# Designing a nanobody against a Mesorhizobium DUF982 protein

The target is a DUF982 domain-containing protein from an unclassified Mesorhizobium, and the sequence used here may be just one domain of it. The binder is a nanobody, numbered sequentially along its chain rather than by an antibody scheme.

Target sequence: MNAEDFSSPVFVRRSIYMVQEIANLADAIDFLNDWPEDQQDLIHLAALRACLDACDGQKPLSAARHAFLDFAKHSEILEDPMSAMKWIAACKKARA

Starting nanobody: EVQLVESGGGLVQAGGSLRLSCVASGITISGNLMAWYRQPPGNERDWVATIKGDRTQYADSVKGRFTVSRDNAKNTLYLQMNSLEPEDTATYYCWDYDNYIWGQGTLVTVSS

The predicted pose of the binder on its target:
Amino acid sequence: MNAEDFSSPVFVRRSIYMVQEIANLADAIDFLNDWPEDQQDLIHLAALRACLDACDGQKPLSAARHAFLDFAKHSEILEDPMSAMKWIAACKKARA
Amino acid sequence: EVQLVESGGGLVQAGGSLRLSCVASGITISGNLMAWYRQPPGNERDWVATIKGDRTQYADSVKGRFTVSRDNAKNTLYLQMNSLEPEDTATYYCWDYDNYIWGQGTLVTVSS
């Protein structure tokens, strides 16, 4: 029981053309471990610790999701599902 | 019993200052990863500032105006809020990442 789903997924922008769904602890931990080393600040630390603690069963899954949301918002990569859909549509239009 | 108790909130004019306190009991917060959050009326709780040891980090909206600090002898976390704006109106919460404990909150109202 190691990859519990978040109550709802978190969407993050990976690039100007790509939005990624973070649906569980494994997704969140992978994303945080890939984050650029020179940008691993205190809010990144808080998110990673919360996710790892939740993975170990020591902390609530909801706390991990919340900490990841805070990280994403501060890093200016947080997308809601409707904004993600609009953005994907805009990218298709620009290519056409 | 383990708890965090915030205080120092109140009504203040725009441009004014307040210092919030978060007193911990039942635990020692020295060295803990601690944060301040705020919840504006009708909105979700937003991150404000984080401290661990000598390291601090601030949300862009408060950077340069707010300072988080800790007094280990008093087992207390502080948030010094300067140049307050109406948009800073919120209930402010203390959070301990190590112990996963919220305080009860203290209301700050900034009038124009």

The site spans helices and loops of the target. It includes nonpolar residues (Leu42, Ile43, Leu45, Ala46), basic ones (Arg49, Lys59), acidic ones (Asp41, Asp53, Asp70) and polar ones (Gln58, His74).

All structures and all effects on binding described here are computed, not measured. Each candidate is made from and compared with the template, the best design up to that point.

## T56F and Q57M

What happens when the nanobody's CDR2 takes T56F and Q57M together?

The pair is predicted to weaken binding. In the template, binder Thr56 only grazes target Leu42, but binder Gln57 hydrogen-bonds to the target's Asp41 and His74 and to the backbone of Leu42 and Ile43. The candidate cannot be placed reliably on the target, so its contacts are unknown. Losing the glutamine amide is a plausible cause, though this pair cannot separate the mutations. Neither is kept.

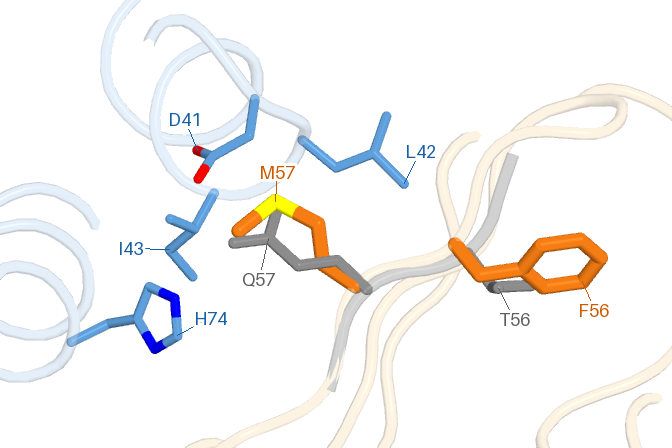
Q57M and T56F, laid onto the template's pose near target Asp41, Leu42, Ile43 and His74, with old side chains gray, new ones orange and target residues blue. These views use one predicted model apiece and draw its polar contacts as dashes; the discussion ignores those that don't recur across predictions.

## Q57M

How does Q57M fare on its own?

Predicted affinity is lower, and again no dependable pose emerges. Methionine is about as long as glutamine, but it lacks the amide that both donates and accepts hydrogen bonds. The polar groups around target Asp41 and His74 probably need such a partner. The template keeps Gln57.

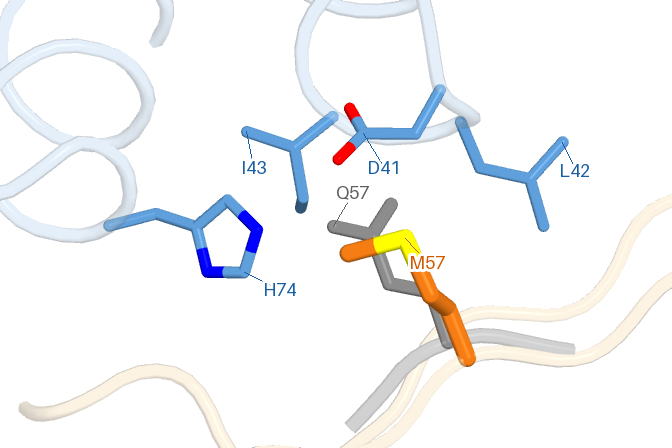
Q57M beside target Asp41, Leu42, Ile43 and His74.

## T50L

What does T50L, also in CDR2, do to the prediction?

The modelled interface improves greatly. Binder Thr50 rests against target Leu42, whereas leucine reaches both Leu42 and Ile43. Replacing a short, partly polar side chain with a longer hydrocarbon probably covers this hydrophobic patch more completely. The gain comes even though binder Asp46 now lies near the like-charged target Asp70. This candidate becomes the template.

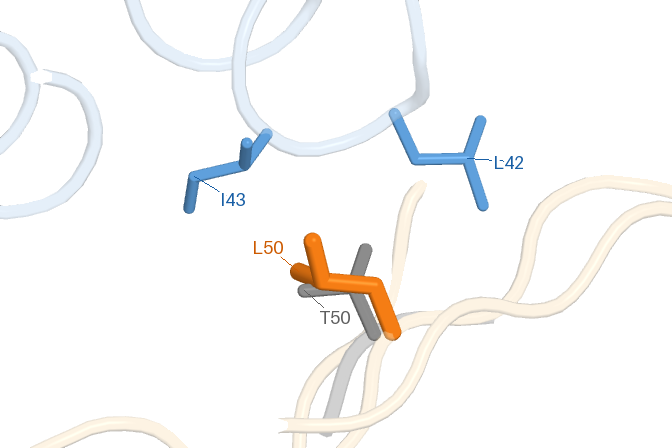
T50L with target Leu42 and Ile43.

## T56M

What is the effect of T56M, a longer side chain in CDR2?

The mutation is predicted to be neutral. Like the threonine before it, binder Met56 only brushes target Leu42, so the extra length finds no new surface to cover. The template is unchanged.

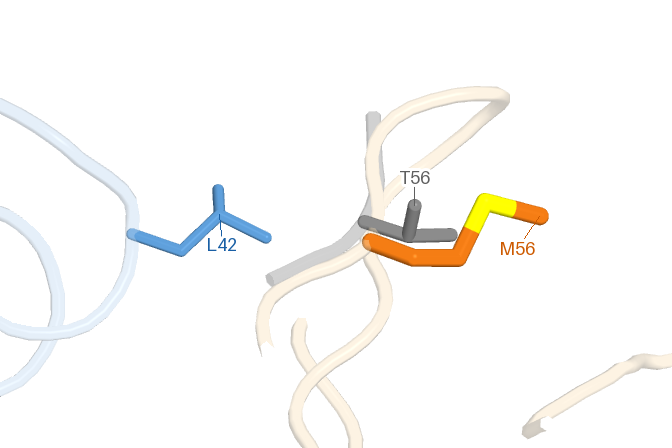
T56M near target Leu42.

## L33F and I51L

How does a candidate with L33F in CDR1 and I51L in CDR2 compare?

It comes out ahead in the prediction. In the template, binder Leu33 packs against target Ala46, while the larger phenylalanine extends across Leu42, Leu45 and Ala46. Binder position 51 hardly meets target Leu42 with either side chain. The contacts point toward the ring covering more nonpolar surface, but the gain belongs to the pair, and both mutations enter the template.

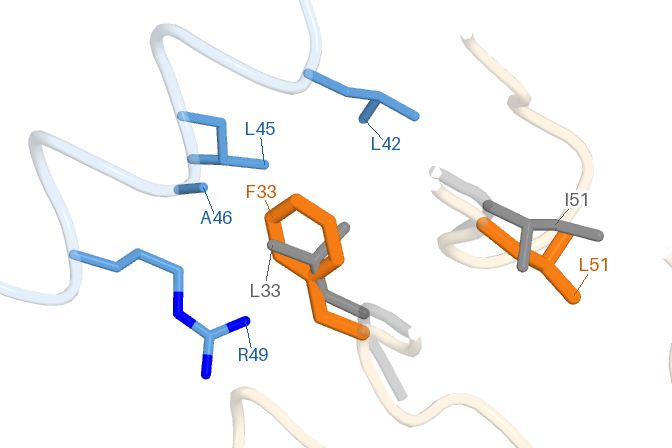
L33F and I51L with target Leu42, Leu45, Ala46 and Arg49.

## L51I and D98N

What follows when L51I restores the original CDR2 residue and D98N alters CDR3?

Predicted affinity is much lower. Binder position 51 remains at the margin of target Leu42. Binder Asp98, however, had a salt bridge to target Arg49 and a backbone hydrogen bond to target Lys59, and asparagine keeps only a faint touch on Lys59. Since the two side chains are alike in shape, the missing charge is a likely explanation, although L51I may contribute. Both mutations are dropped.

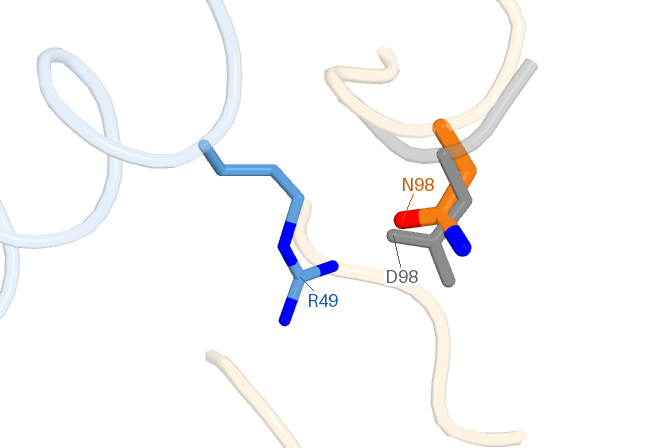
D98N beside target Arg49.

## Y97D

What does the CDR3 mutation Y97D bring?

It is predicted to strengthen binding. Binder Tyr97 lay against target Ala46, whereas aspartate forms salt bridges with target Arg49 and Lys59. Pairing with these basic residues appears to outweigh the lost packing and the closeness of the acidic target Asp53.

Other contacts shift too. Binder Tyr100 gains a hydrogen bond to target Asp53 and packs against Asp53 and Gln58, while hydrogen bonds from binder Tyr37 to target Asp70 and from the binder Asp98 backbone to target Lys59 disappear. Y97D is carried forward.

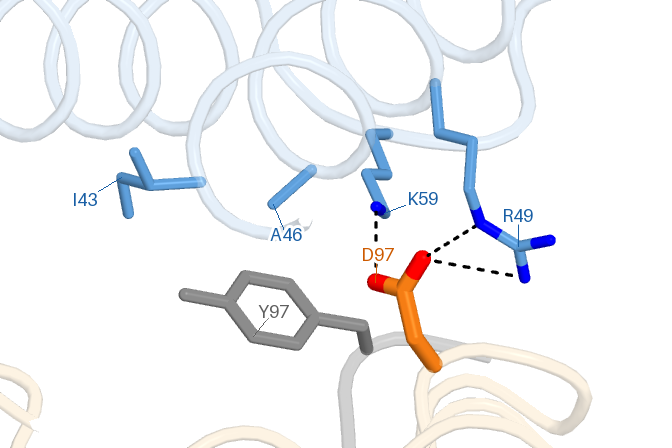
Y97D with target Ile43, Ala46, Arg49 and Lys59.

## T56V and Y100K

Where does T56V in CDR2, combined with Y100K in CDR3, leave the design?

This candidate comes out behind in the prediction. Binder Val56 has no more than threonine's glancing contact with target Leu42. Binder Lys100 makes a salt bridge to target Asp53, but it gives up the tyrosine's packing against Gln58 and Lys59 and brings a positive charge near Arg49. Those costs may exceed the value of the new ion pair, though T56V is not ruled out. The template stands.

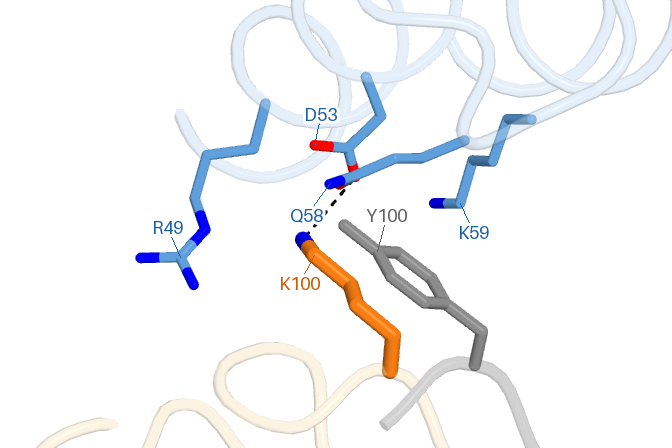
Y100K among target Arg49, Asp53, Gln58 and Lys59.

## L50F

How does the prediction respond to L50F, an aromatic ring in CDR2?

The modelled interface deteriorates. Binder Phe50 still covers target Leu42 and Ile43 and also reaches Ala46. In the framework, binder Asp46 gains a salt bridge to target Lys73, while binder Trp47 loses its packing against target Asp70. These contacts do not readily explain the decline, though a rigid, bulky ring may fit less comfortably than leucine. Leu50 stays.

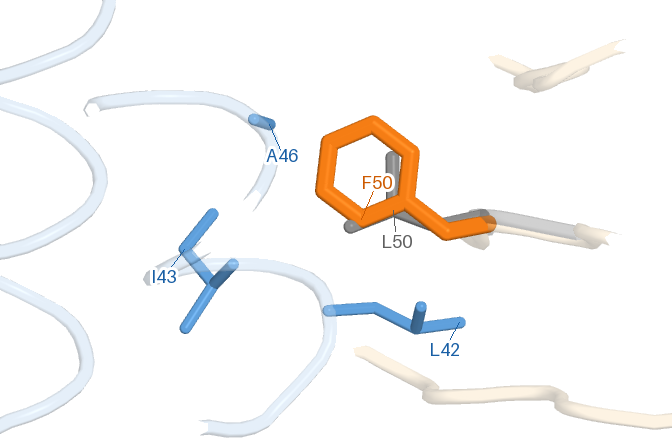
L50F with target Leu42, Ile43 and Ala46.

## L50A and D97Y

What comes of pairing L50A in CDR2 with D97Y, the original residue in CDR3?

Together they are predicted to be deleterious. Binder Ala50 touches target Leu42 but no longer Ile43, and binder Tyr97 trades the salt bridges to target Arg49 and Lys59 for packing on Ala46. Binder Gln57 also loses its hydrogen bond to target His74, and new polar contacts from the framework evidently do not compensate. D97Y undoes an earlier predicted gain, but each mutation's share here is unknown. Neither is adopted.

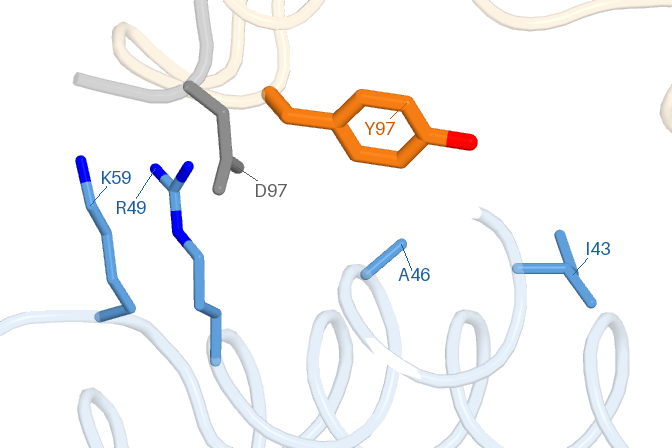
D97Y with target Ile43, Ala46, Arg49 and Lys59.

## K52V and Q57W

What do K52V and Q57W, both in CDR2, do in combination?

They are predicted to weaken binding severely, and the candidate has no trustworthy pose. In the template, binder Lys52 packs against target Leu42 and sits near the like-charged Arg49, a repulsion that valine would remove. Tryptophan, though, puts a large ring system where binder Gln57 makes its hydrogen bonds. The Q57M result makes position 57 the likelier culprit, and the effect of K52V alone remains unknown. The template is retained.

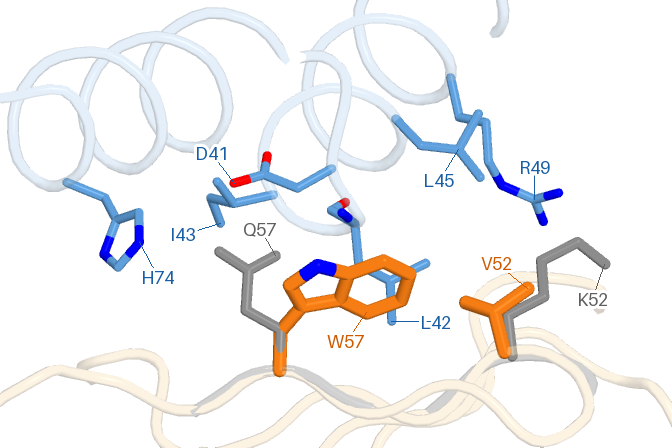
Q57W and K52V, laid onto the template's pose near target Asp41, Leu42, Ile43, Leu45, Arg49 and His74.

## L50S

How does L50S, a small polar residue in CDR2, perform?

It falls far behind in the prediction. Binder Ser50 keeps contact with target Leu42 but loses Ile43, and it offers a hydroxyl to a hydrophobic surface. Since threonine and phenylalanine also trail leucine, this position seems to suit a nonpolar side chain of intermediate size. Leucine remains in the template.

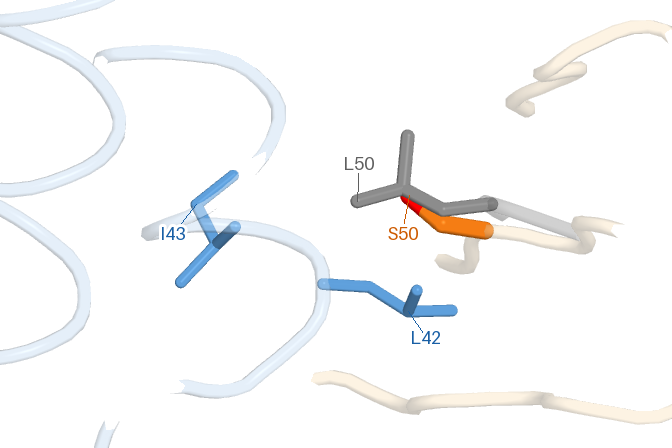
L50S beside target Leu42 and Ile43.

## F33I

What happens with F33I, an aliphatic side chain in CDR1?

Predicted affinity drops sharply. In the current template, binder Phe33 spans target Leu42, Leu45, Ala46 and Arg49, while isoleucine reaches only Leu45 and Arg49. Binder Tyr100 also loses its contacts with target Asp53. A broad, flat ring probably covers this helical face in a way that a compact, branched side chain cannot. Phe33 is kept.

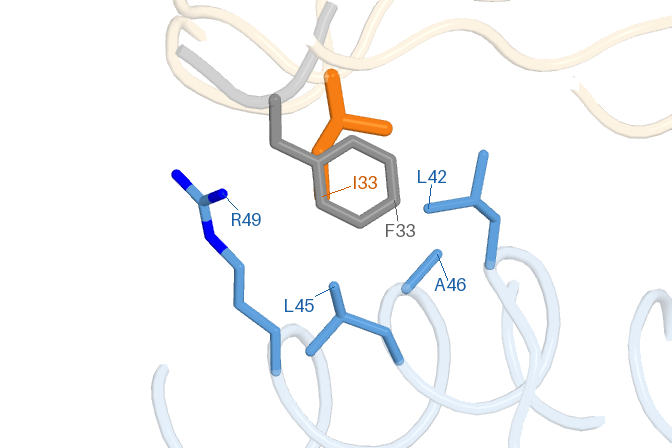
F33I with target Leu42, Leu45, Ala46 and Arg49.

## D98S

What is the result of D98S in CDR3?

The mutation is predicted to be strongly deleterious. The salt bridge from binder Asp98 to target Arg49 gives way to a marginal contact, and binder Tyr100 loses its hold on target Asp53 and Gln58. As in the candidate containing D98N, a neutral polar group seems a poor substitute for the carboxylate, even with binder Asp97 now next door. The template keeps Asp98.

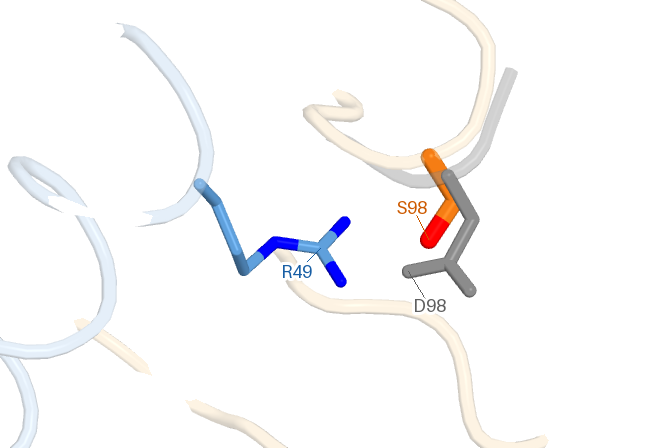
D98S near target Arg49.

## Q57F

How does the CDR2 mutation Q57F compare with the template?

It is predicted to weaken binding greatly, and the model cannot settle on a convincing pose. Phenylalanine has no polar group to replace the hydrogen bonds that binder Gln57 makes with target Asp41, His74 and the Leu42–Ile43 backbone. Methionine, tryptophan and phenylalanine all lack the amide, which suggests that it helps fix the nanobody in place. Gln57 stays.

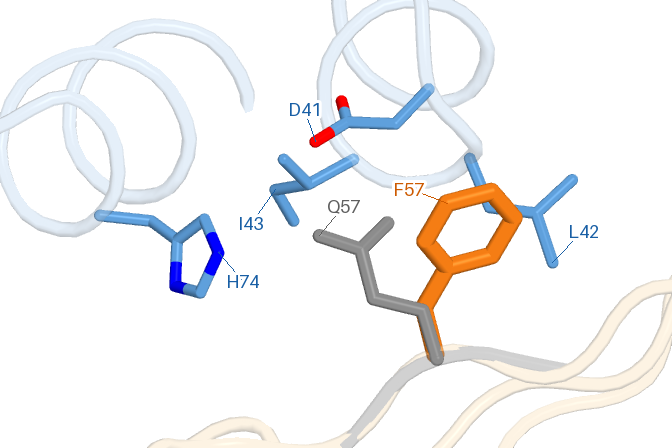
Q57F, laid onto the template's pose near target Asp41, Leu42, Ile43 and His74.

## Y100H

What does Y100H, a smaller ring in CDR3, change?

Predicted affinity is about the same. Binder His100 lacks the tyrosine's hydrogen bond to target Asp53 but still packs against Asp53, Gln58 and Lys59. This suggests that the ring's packing matters more than that hydrogen bond. With no clear gain, the template keeps Tyr100.

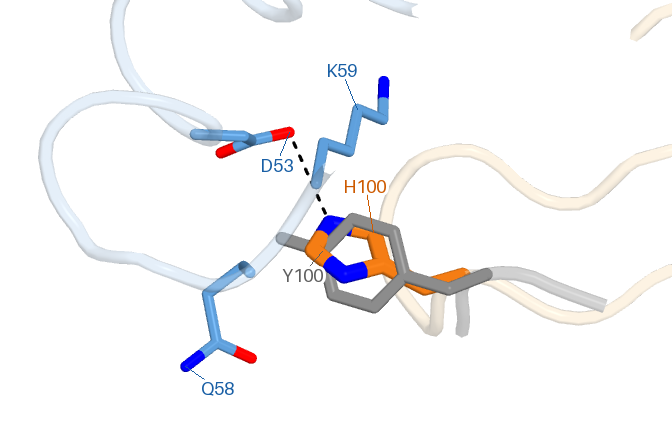
Y100H with target Asp53, Gln58 and Lys59.

## The final design

The best design carries L33F, T50L, I51L and Y97D. It comes out far ahead of the starting nanobody in the prediction, and its interface is modelled with confidence.

Final nanobody: EVQLVESGGGLVQAGGSLRLSCVASGITISGNFMAWYRQPPGNERDWVALLKGDRTQYADSVKGRFTVSRDNAKNTLYLQMNSLEPEDTATYYCWDDDNYIWGQGTLVTVSS

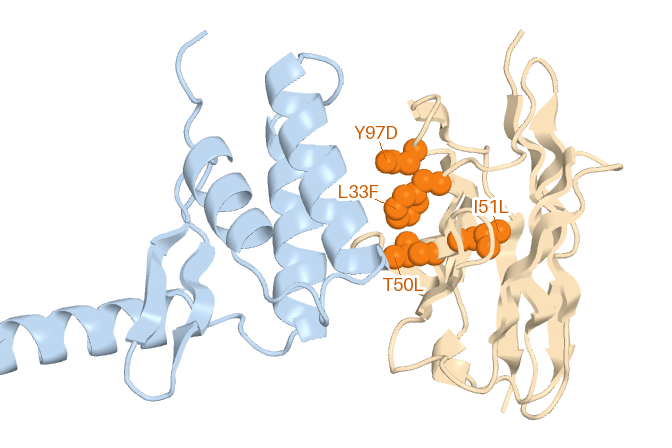
The whole final complex, with the target pale blue, the binder pale orange and side chains that differ from the start shown as orange spheres.

## What this target wants from a binder

The predictions favor close nonpolar cover of the target's Leu42, Ile43, Leu45 and Ala46, supplied by phenylalanine at binder position 33 and leucine at 50. Beside that patch, they favor glutamine at binder position 57, hydrogen-bonded to target Asp41, His74 and the nearby backbone.

They also favor aspartates at binder positions 97 and 98, facing the target's basic Arg49 and Lys59. At binder position 100, tyrosine and histidine serve about equally. Binder positions 51 and 56 make little contact, and framework Trp47, which packs against target Ile43, Asp70 and His74, is untested.

The changes to avoid, by these predictions, are a hydrophobic replacement for binder Gln57, a neutral residue at 98, isoleucine at 33, and a small polar residue or bulky ring at 50. Lysine at binder position 100, close to target Arg49, is also suspect, though it appears only alongside another mutation.